Scientist: The target is small ubiquitin-related modifier 2: MNNDHINLKVAGQDGSVVQFKIKRHTPLSKLMKAYCERQGLSMRQIRFRFDGQPINETDTPAQLEMEDEDTIDVFQQ

The starting nanobody, numbered sequentially rather than by an antibody scheme, is: QVQLQESGGGLVQPGGSLRLSCAASGSGFSLADLGWYRQPPGKQREWVATINKKGKIRYADSVKGRFAISRDNAKNTVYLQMNDLKPEDTAVYYCNAIVRLRNSWGQGTQVTVSS

Here is the predicted structure of the unmutated complex.
């Protein structure tokens, strides 16, 4: 298994869950942009939270101490 | 898909306790990440606590030390023990399960903390 990568779930309030594989040191903005593109949403329409805390564009999975199979919550603005 | 039903809500005085239960039907409960969220009057739904399928527990800062989440895989049930309740804990409490890439919610149970 590749120790550089983790799998993260992005859970929408509509019941959908989209899974992303991302390197631990890659900014989460890359995941957030990919999610918006896939779902047809703009970044201004939604907010991303991990353990109740907003995710900043420069945050990385390593900095937030995310583990494999962790979940990011998405909320509508 | 997992179906969730909360119970145990009610009216309680400040400083009181309640235990919420969430019974799950369907398969895969032992593989689920489970959580509790709440929606205070006029506010957005907010995260309260999570217990993942490996048993790792996390709490929102506002409830840490007062609330305890637990799961019983044999009964397909997740619990939220709420102690030292405050008026700001007033909300509809929702049980949540993520299993097989589906995010399921219960209907909610009302908790009201008031004199």
């Amino acid at each position: 298994m590749n120790n550089d990568h983790i799998n993260l779930k992005v859970a929408g309030q509509d019941g959908s869950v989209v899974q992303f594989k991302i390197k631990r040191h890659t900014p989460l903005s890359k995941l957030m942009k990919a999610y918006c593109e896939r779902q047809g949403l703009s970044m201004r329409q939604i907010r991303f939270r991990f353990d109740g805390q907003p995710i900043n564009e420069t945050d990385t999975p390593a900095q937030l101490e995310m583990e494999d199979e962790d979940t990011i919550d998405v909320f509508q603005q | 898909q997992v179906q969730l039903q909360e119970s145990g809500g009610g009216l309680v005085q400040p400083g009181g306790s309640l235990r919420l239960s969430c019974a799950a039907s369907g398969s895969g409960f032992s593989l689920a990440d489970l959580g509790w969220y709440r929606q205070p009057p006029g506010k957005q739904r907010e995260w309260v606590a999570t217990i993942n399928k490996k048993g790792k527990i996390r709490y929102a800062d506002s409830v840490k030390g007062r609330f305890a989440i637990s799961r019983d895989n044999a009964k397909n049930t997740v619990y939220l023990q709420m102690n030292d309740l405050k008026p700001e804990d007033t909300a509809v409490y929702y049980c949540n399960a993520i299993v097989r890439l589906r995010n399921s919610w219960g209907q909610g149970t009302q908790v009201t903390v008031s004199s």

Colleague: All the structures and effects on binding here come from a prediction model, not from laboratory measurement.

Scientist: The first step is N103S in the binder's CDR3. The asparagine hydrogen-bonds to the backbone of target G12 and lies against G15, bonding with it backbone to backbone. What happens?

Colleague: Serine is predicted to improve binding, and this design becomes the template for further changes. It keeps the G15 contacts and loses the G12 bond, so the contacts don't explain the gain.

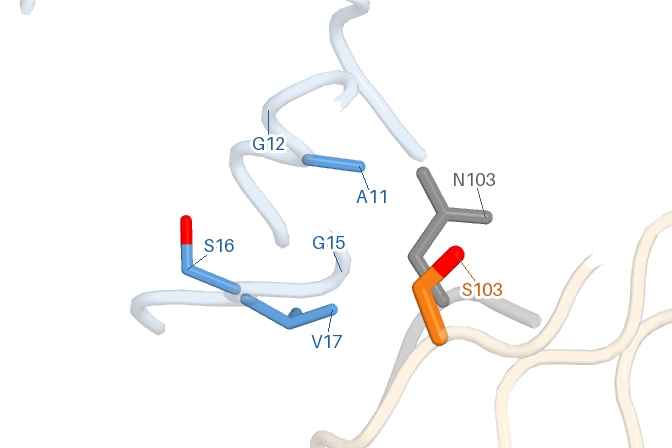
N103S beside target G12 and G15, with the old side chain gray, the new one orange and target residues blue. The close-ups each come from a single predicted structure, whose polar contacts are dashed; the text goes by what most predictions agree on, which may be fewer bonds.

Scientist: What about K56A+L101F? In CDR2, K56 forms a salt bridge with target E67, while L101 in CDR3 rests against target K9, V17 and Q19.

Colleague: The pair comes out behind in the prediction. A56 has no lasting contact, while F101 touches Q19 and makes a backbone hydrogen bond with V17. Either the missing bridge or the altered packing could be responsible.

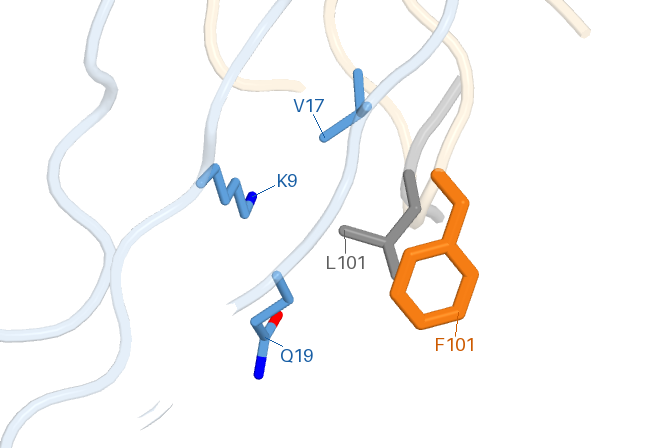
L101F with target K9, V17 and Q19.

Scientist: And L101Q alone, replacing that leucine against target K9, V17 and Q19?

Colleague: That is expected to be a weaker binder. Glutamine hydrogen-bonds to Q19, which probably doesn't repay the loss of leucine's nonpolar packing.

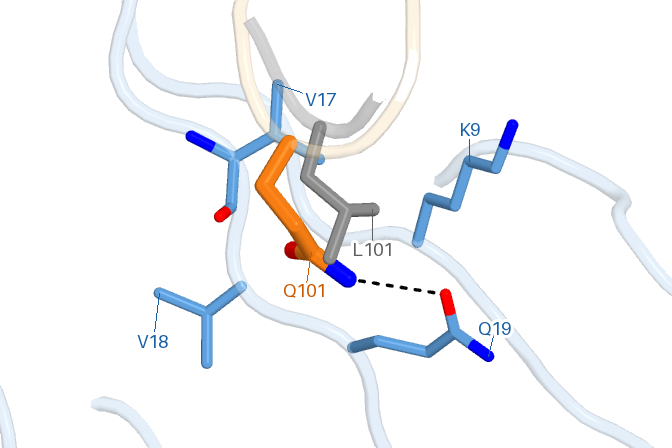
L101Q near target K9, V17 and Q19.

Scientist: The template's R58, in CDR2, forms salt bridges with target D51 and D70. How does R58Q fare?

Colleague: It is predicted to impair binding. Glutamine still touches D51 but has no charge to pair with it. Binder K56 picks up a bridge to D70, apparently without making up the difference.

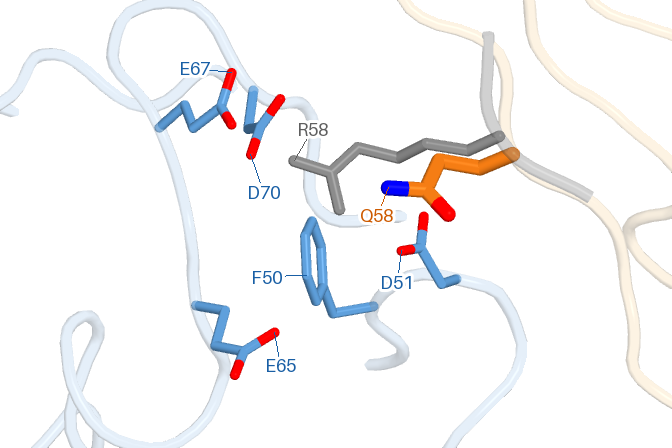
R58Q among target D51, E67 and D70.

Scientist: Next is D33N+L101W. D33 in CDR1 pairs with target K9, and L101 lies against K9, V17 and Q19.

Colleague: This design falls behind the template in the prediction. N33 trades the salt bridge for a hydrogen bond to the backbone of target E69, and W101 touches Q19 and bonds to V17 through the backbone. Elsewhere, binder K53 leaves the like-charged K9 and meets E69, binder R58 bonds to the backbone of target E65, and binder I98 touches target T71. The lost bridge or leucine packing may outweigh these gains, but the changes can't be separated.

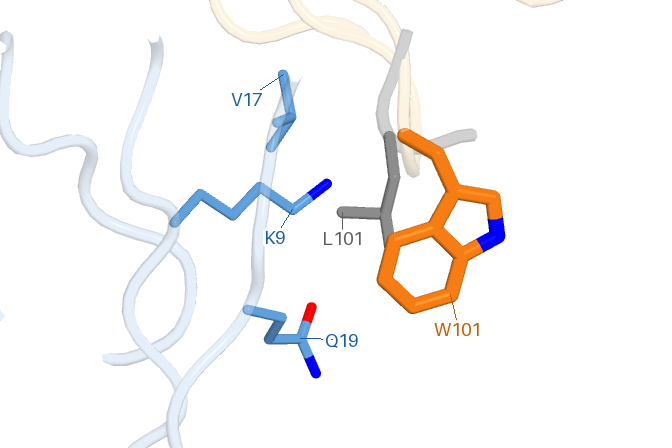
L101W alongside target K9, V17 and Q19.

Scientist: What does R58L do, in place of the arginine bridging target D51 and D70?

Colleague: It is expected to be a far weaker binder. The model can't place the nanobody with confidence, so there are no new contacts to interpret. Plausibly, leucine leaves those carboxylates without a partner.

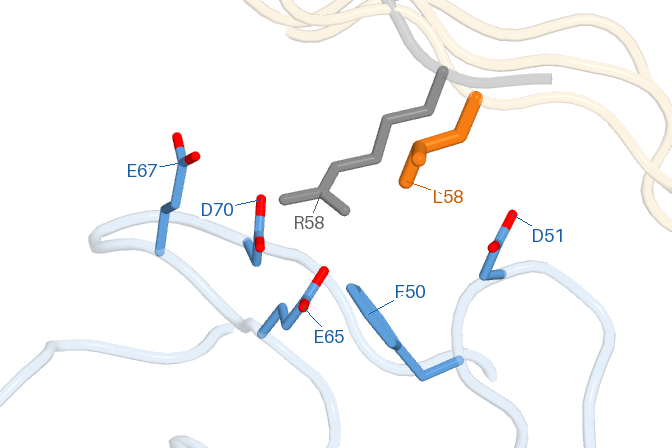
R58L with target F50, D51 and D70.

Scientist: And K56P, where the lysine lies along target E67 and pairs with its charge?

Colleague: Proline is predicted to impair binding. It only grazes E67, so the lost salt bridge is a likely cause, though proline may also constrain the loop.

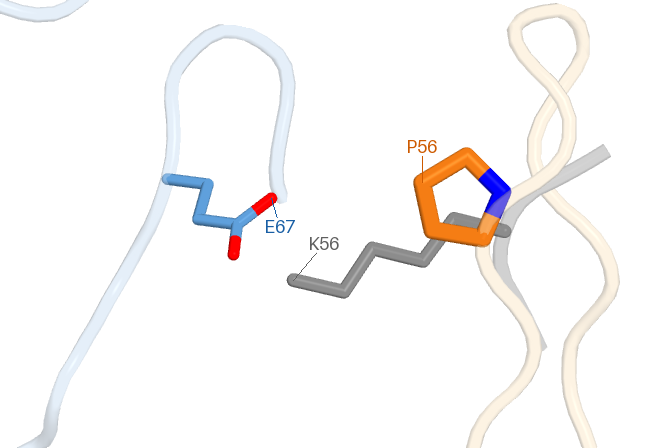
K56P beside target E67.

Scientist: How about L101P, at the leucine that meets target K9, V17 and Q19?

Colleague: It comes out behind in the prediction. The nanobody docks differently, with P101 against target G15. Proline has a restricted backbone and lacks leucine's reach, so it probably can't support the original fit.

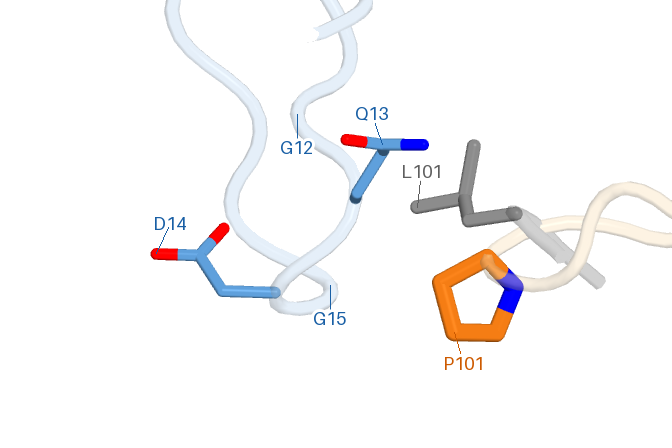
L101P near target G12, Q13 and G15, with the old binder laid onto the new pose.

Scientist: Then R58K, again at the arginine paired with target D51 and D70?

Colleague: This is expected to be a stronger binder, and the template now carries N103S+R58K. Lysine preserves the salt bridges and also nestles against D51. Its smaller charged tip may fit this acidic patch more easily.

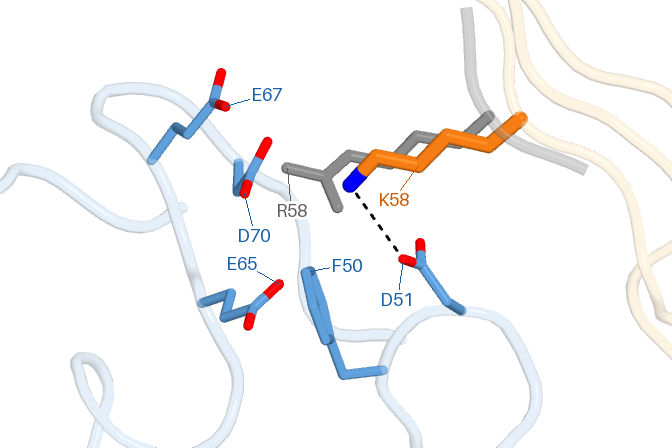
R58K among target F50, D51 and D70.

Scientist: D33E lengthens the binder side chain that forms a salt bridge with target K9. What follows?

Colleague: The prediction puts it behind the template. Glutamate keeps the bridge and adds a hydrogen bond to target T71, and binder K53 is no longer close to K9. Those contacts look favorable and don't account for the result; the more flexible side chain may cost more to hold still.

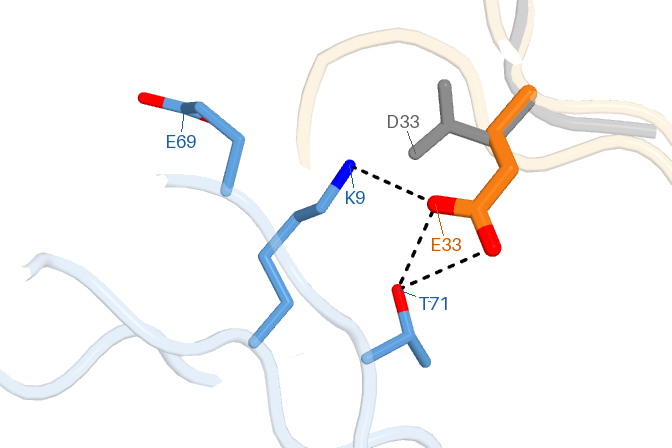
D33E with target K9 and T71.

Scientist: What about K58F? The lysine touches target D51 and bridges to it and D70.

Colleague: That change is predicted to impair binding severely, and no reliable arrangement of the complex emerges. As with leucine, an uncharged, hydrophobic group probably suits the acidic patch poorly.

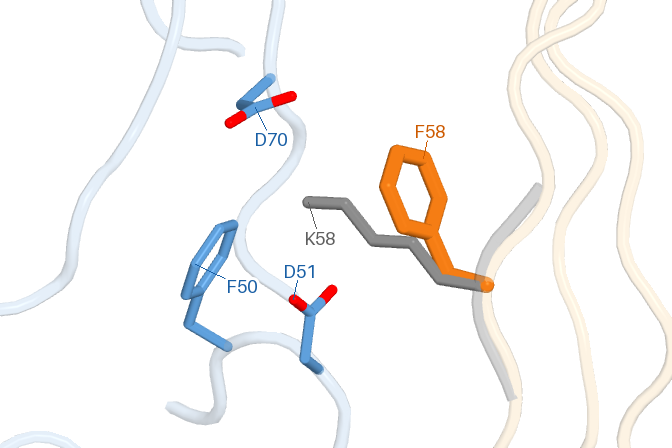
K58F near target F50, D51 and D70, with the variant laid onto the earlier design's pose.

Scientist: The next step is G28S+S103R. G28 in CDR1 has no persistent target contact, and S103 sits against target G15 with a backbone hydrogen bond.

Colleague: Together they come out ahead in the prediction, and both join the template. S28 still makes no stable contact. R103 keeps the G15 interactions, lies against target A11, hydrogen-bonds to the backbones of A11 and G12, and forms a salt bridge with target D73. Binder W105 also gains a bond to the backbone of target Q13. Arginine's reach and charge offer a plausible explanation, though this step doesn't isolate either change.

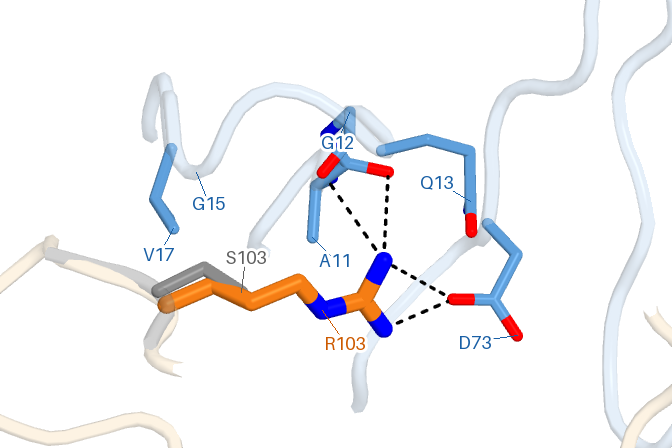
S103R with target A11, G12, G15 and D73.

Scientist: And L101I+R103I? In this template L101 touches target V17 and Q19, while R103 engages A11, G12, G15 and D73.

Colleague: A much weaker binder is expected. I101 merely brushes V17 and Q19. I103 rests on G15 and V17 without arginine's hydrogen bonds or salt bridge, and binder W105 loses its bond to target Q13. Losses at either position could contribute.

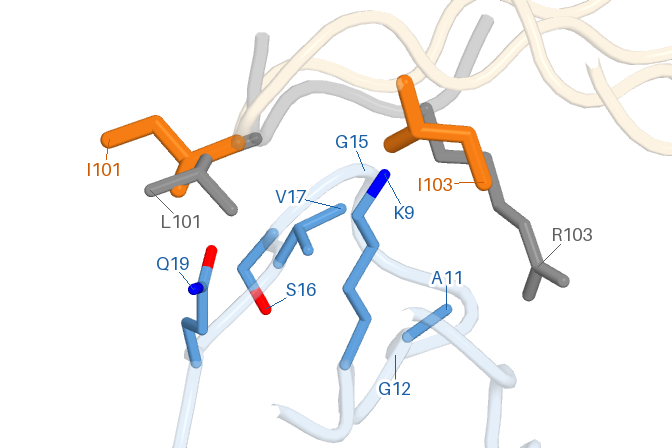
L101I+R103I near target A11, G15, V17 and Q19.

Scientist: What happens with D33Y, at the aspartate paired with target K9?

Colleague: It is predicted to impair binding. Tyrosine leans on target T71 and gives up the salt bridge. Binder R100 gains a backbone hydrogen bond with K9 and binder K53 is no longer near that lysine, but R103 loses its bond to target A11. Losing the charge may matter, although glutamate's result suggests that size matters too.

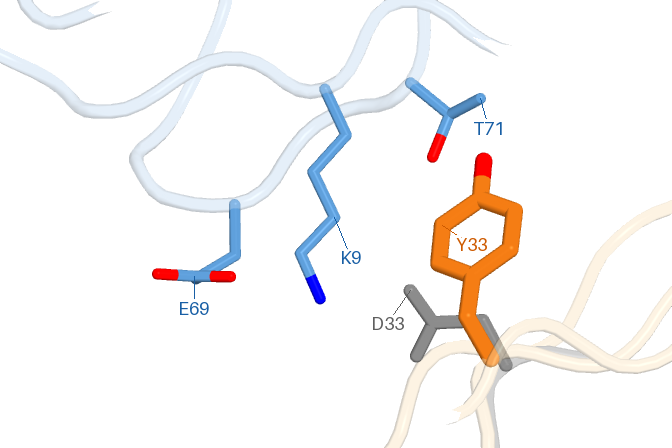
D33Y beside target K9, E69 and T71.

Scientist: How does R103I do alone, replacing the arginine that reaches target A11, G12, G15 and D73?

Colleague: It comes out far behind in the prediction, even with L101 intact. Isoleucine touches A11, G15 and V17 and keeps the G15 backbone bond. However, arginine's other polar contacts disappear, as does the bond from binder W105 to target Q13. Nonpolar packing seems a poor substitute for that network.

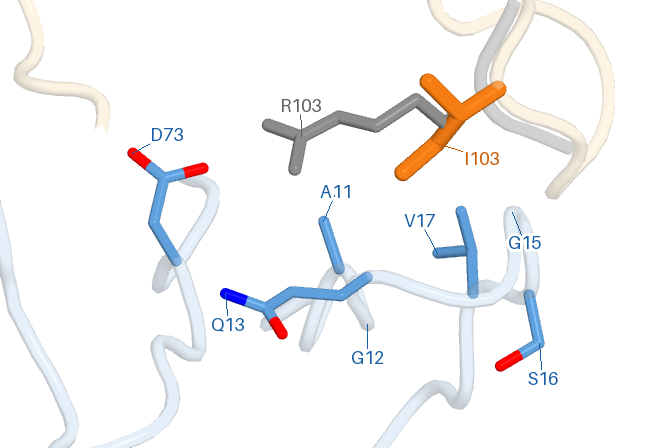
R103I with target A11, G15, V17 and D73.

Scientist: And R103P, at the same arginine, with its bonds to the target backbone and bridge to D73?

Colleague: Proline is expected to make a far weaker binder, and the model finds no dependable docking. It lacks both arginine's charge and a backbone NH, so it may disrupt the pairing with target G15 as well.

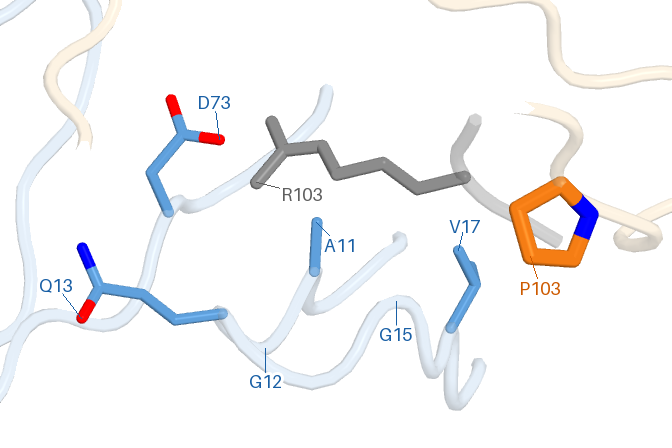
R103P near target G12, G15 and D73.

Scientist: What about K58D, at the lysine bridging target D51 and D70?

Colleague: It is predicted to impair binding greatly. Aspartate still touches D51, but now negative charge faces negative charge. Repulsion and the lost bridges probably outweigh a new bridge from binder K56 to D70.

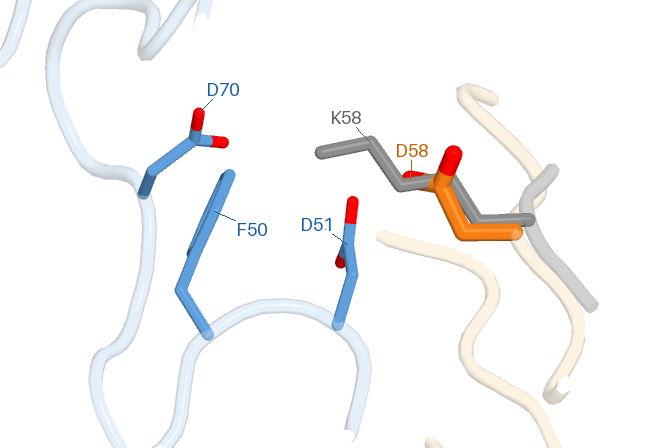
K58D beside target F50, D51 and D70.

Scientist: Which design is best overall?

Colleague: The one carrying G28S+R58K+N103R relative to the start. It comes out far ahead of the starting nanobody in the prediction, with a confidently modelled interface. Its sequence is: QVQLQESGGGLVQPGGSLRLSCAASGSSFSLADLGWYRQPPGKQREWVATINKKGKIKYADSVKGRFAISRDNAKNTVYLQMNDLKPEDTAVYYCNAIVRLRRSWGQGTQVTVSS

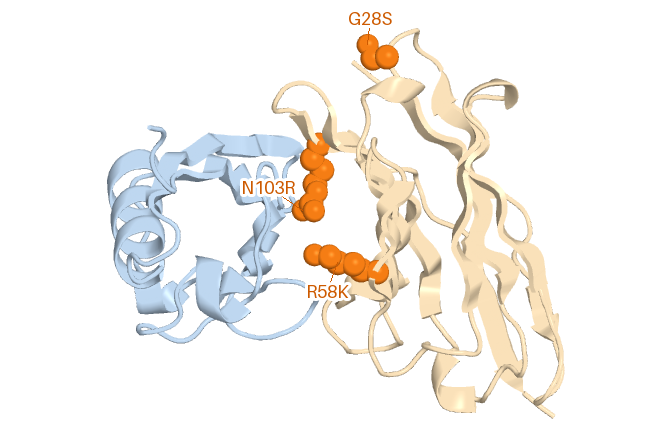
The final complex, with the target pale blue, the binder pale orange and the side chains that differ from the start as orange spheres.

Scientist: So what does this target want from a binder?

Colleague: The predictions favor positive side chains facing its acidic residues: lysine at binder position 58 for target D51 and D70, lysine at 56 for E67, and arginine at 103 for D73 and the backbone around A11 and G12. That arginine's advantage over serine is seen only alongside G28S. They also favor a short aspartate at 33 opposite target K9, and leucine at 101 against target V17 and Q19.

The binder's framework adds Y37 at target D73, Q44 at Q76, W47 at D51 and W105 at Q13, and CDR3 adds I98 at T71, though no step varies those positions.

The largest predicted penalties come from hydrophobic or acidic residues at 58 and from isoleucine or proline at 103. The predictions also discourage proline at 56 or 101, glutamine at 101, and larger residues at 33, even when they add a contact.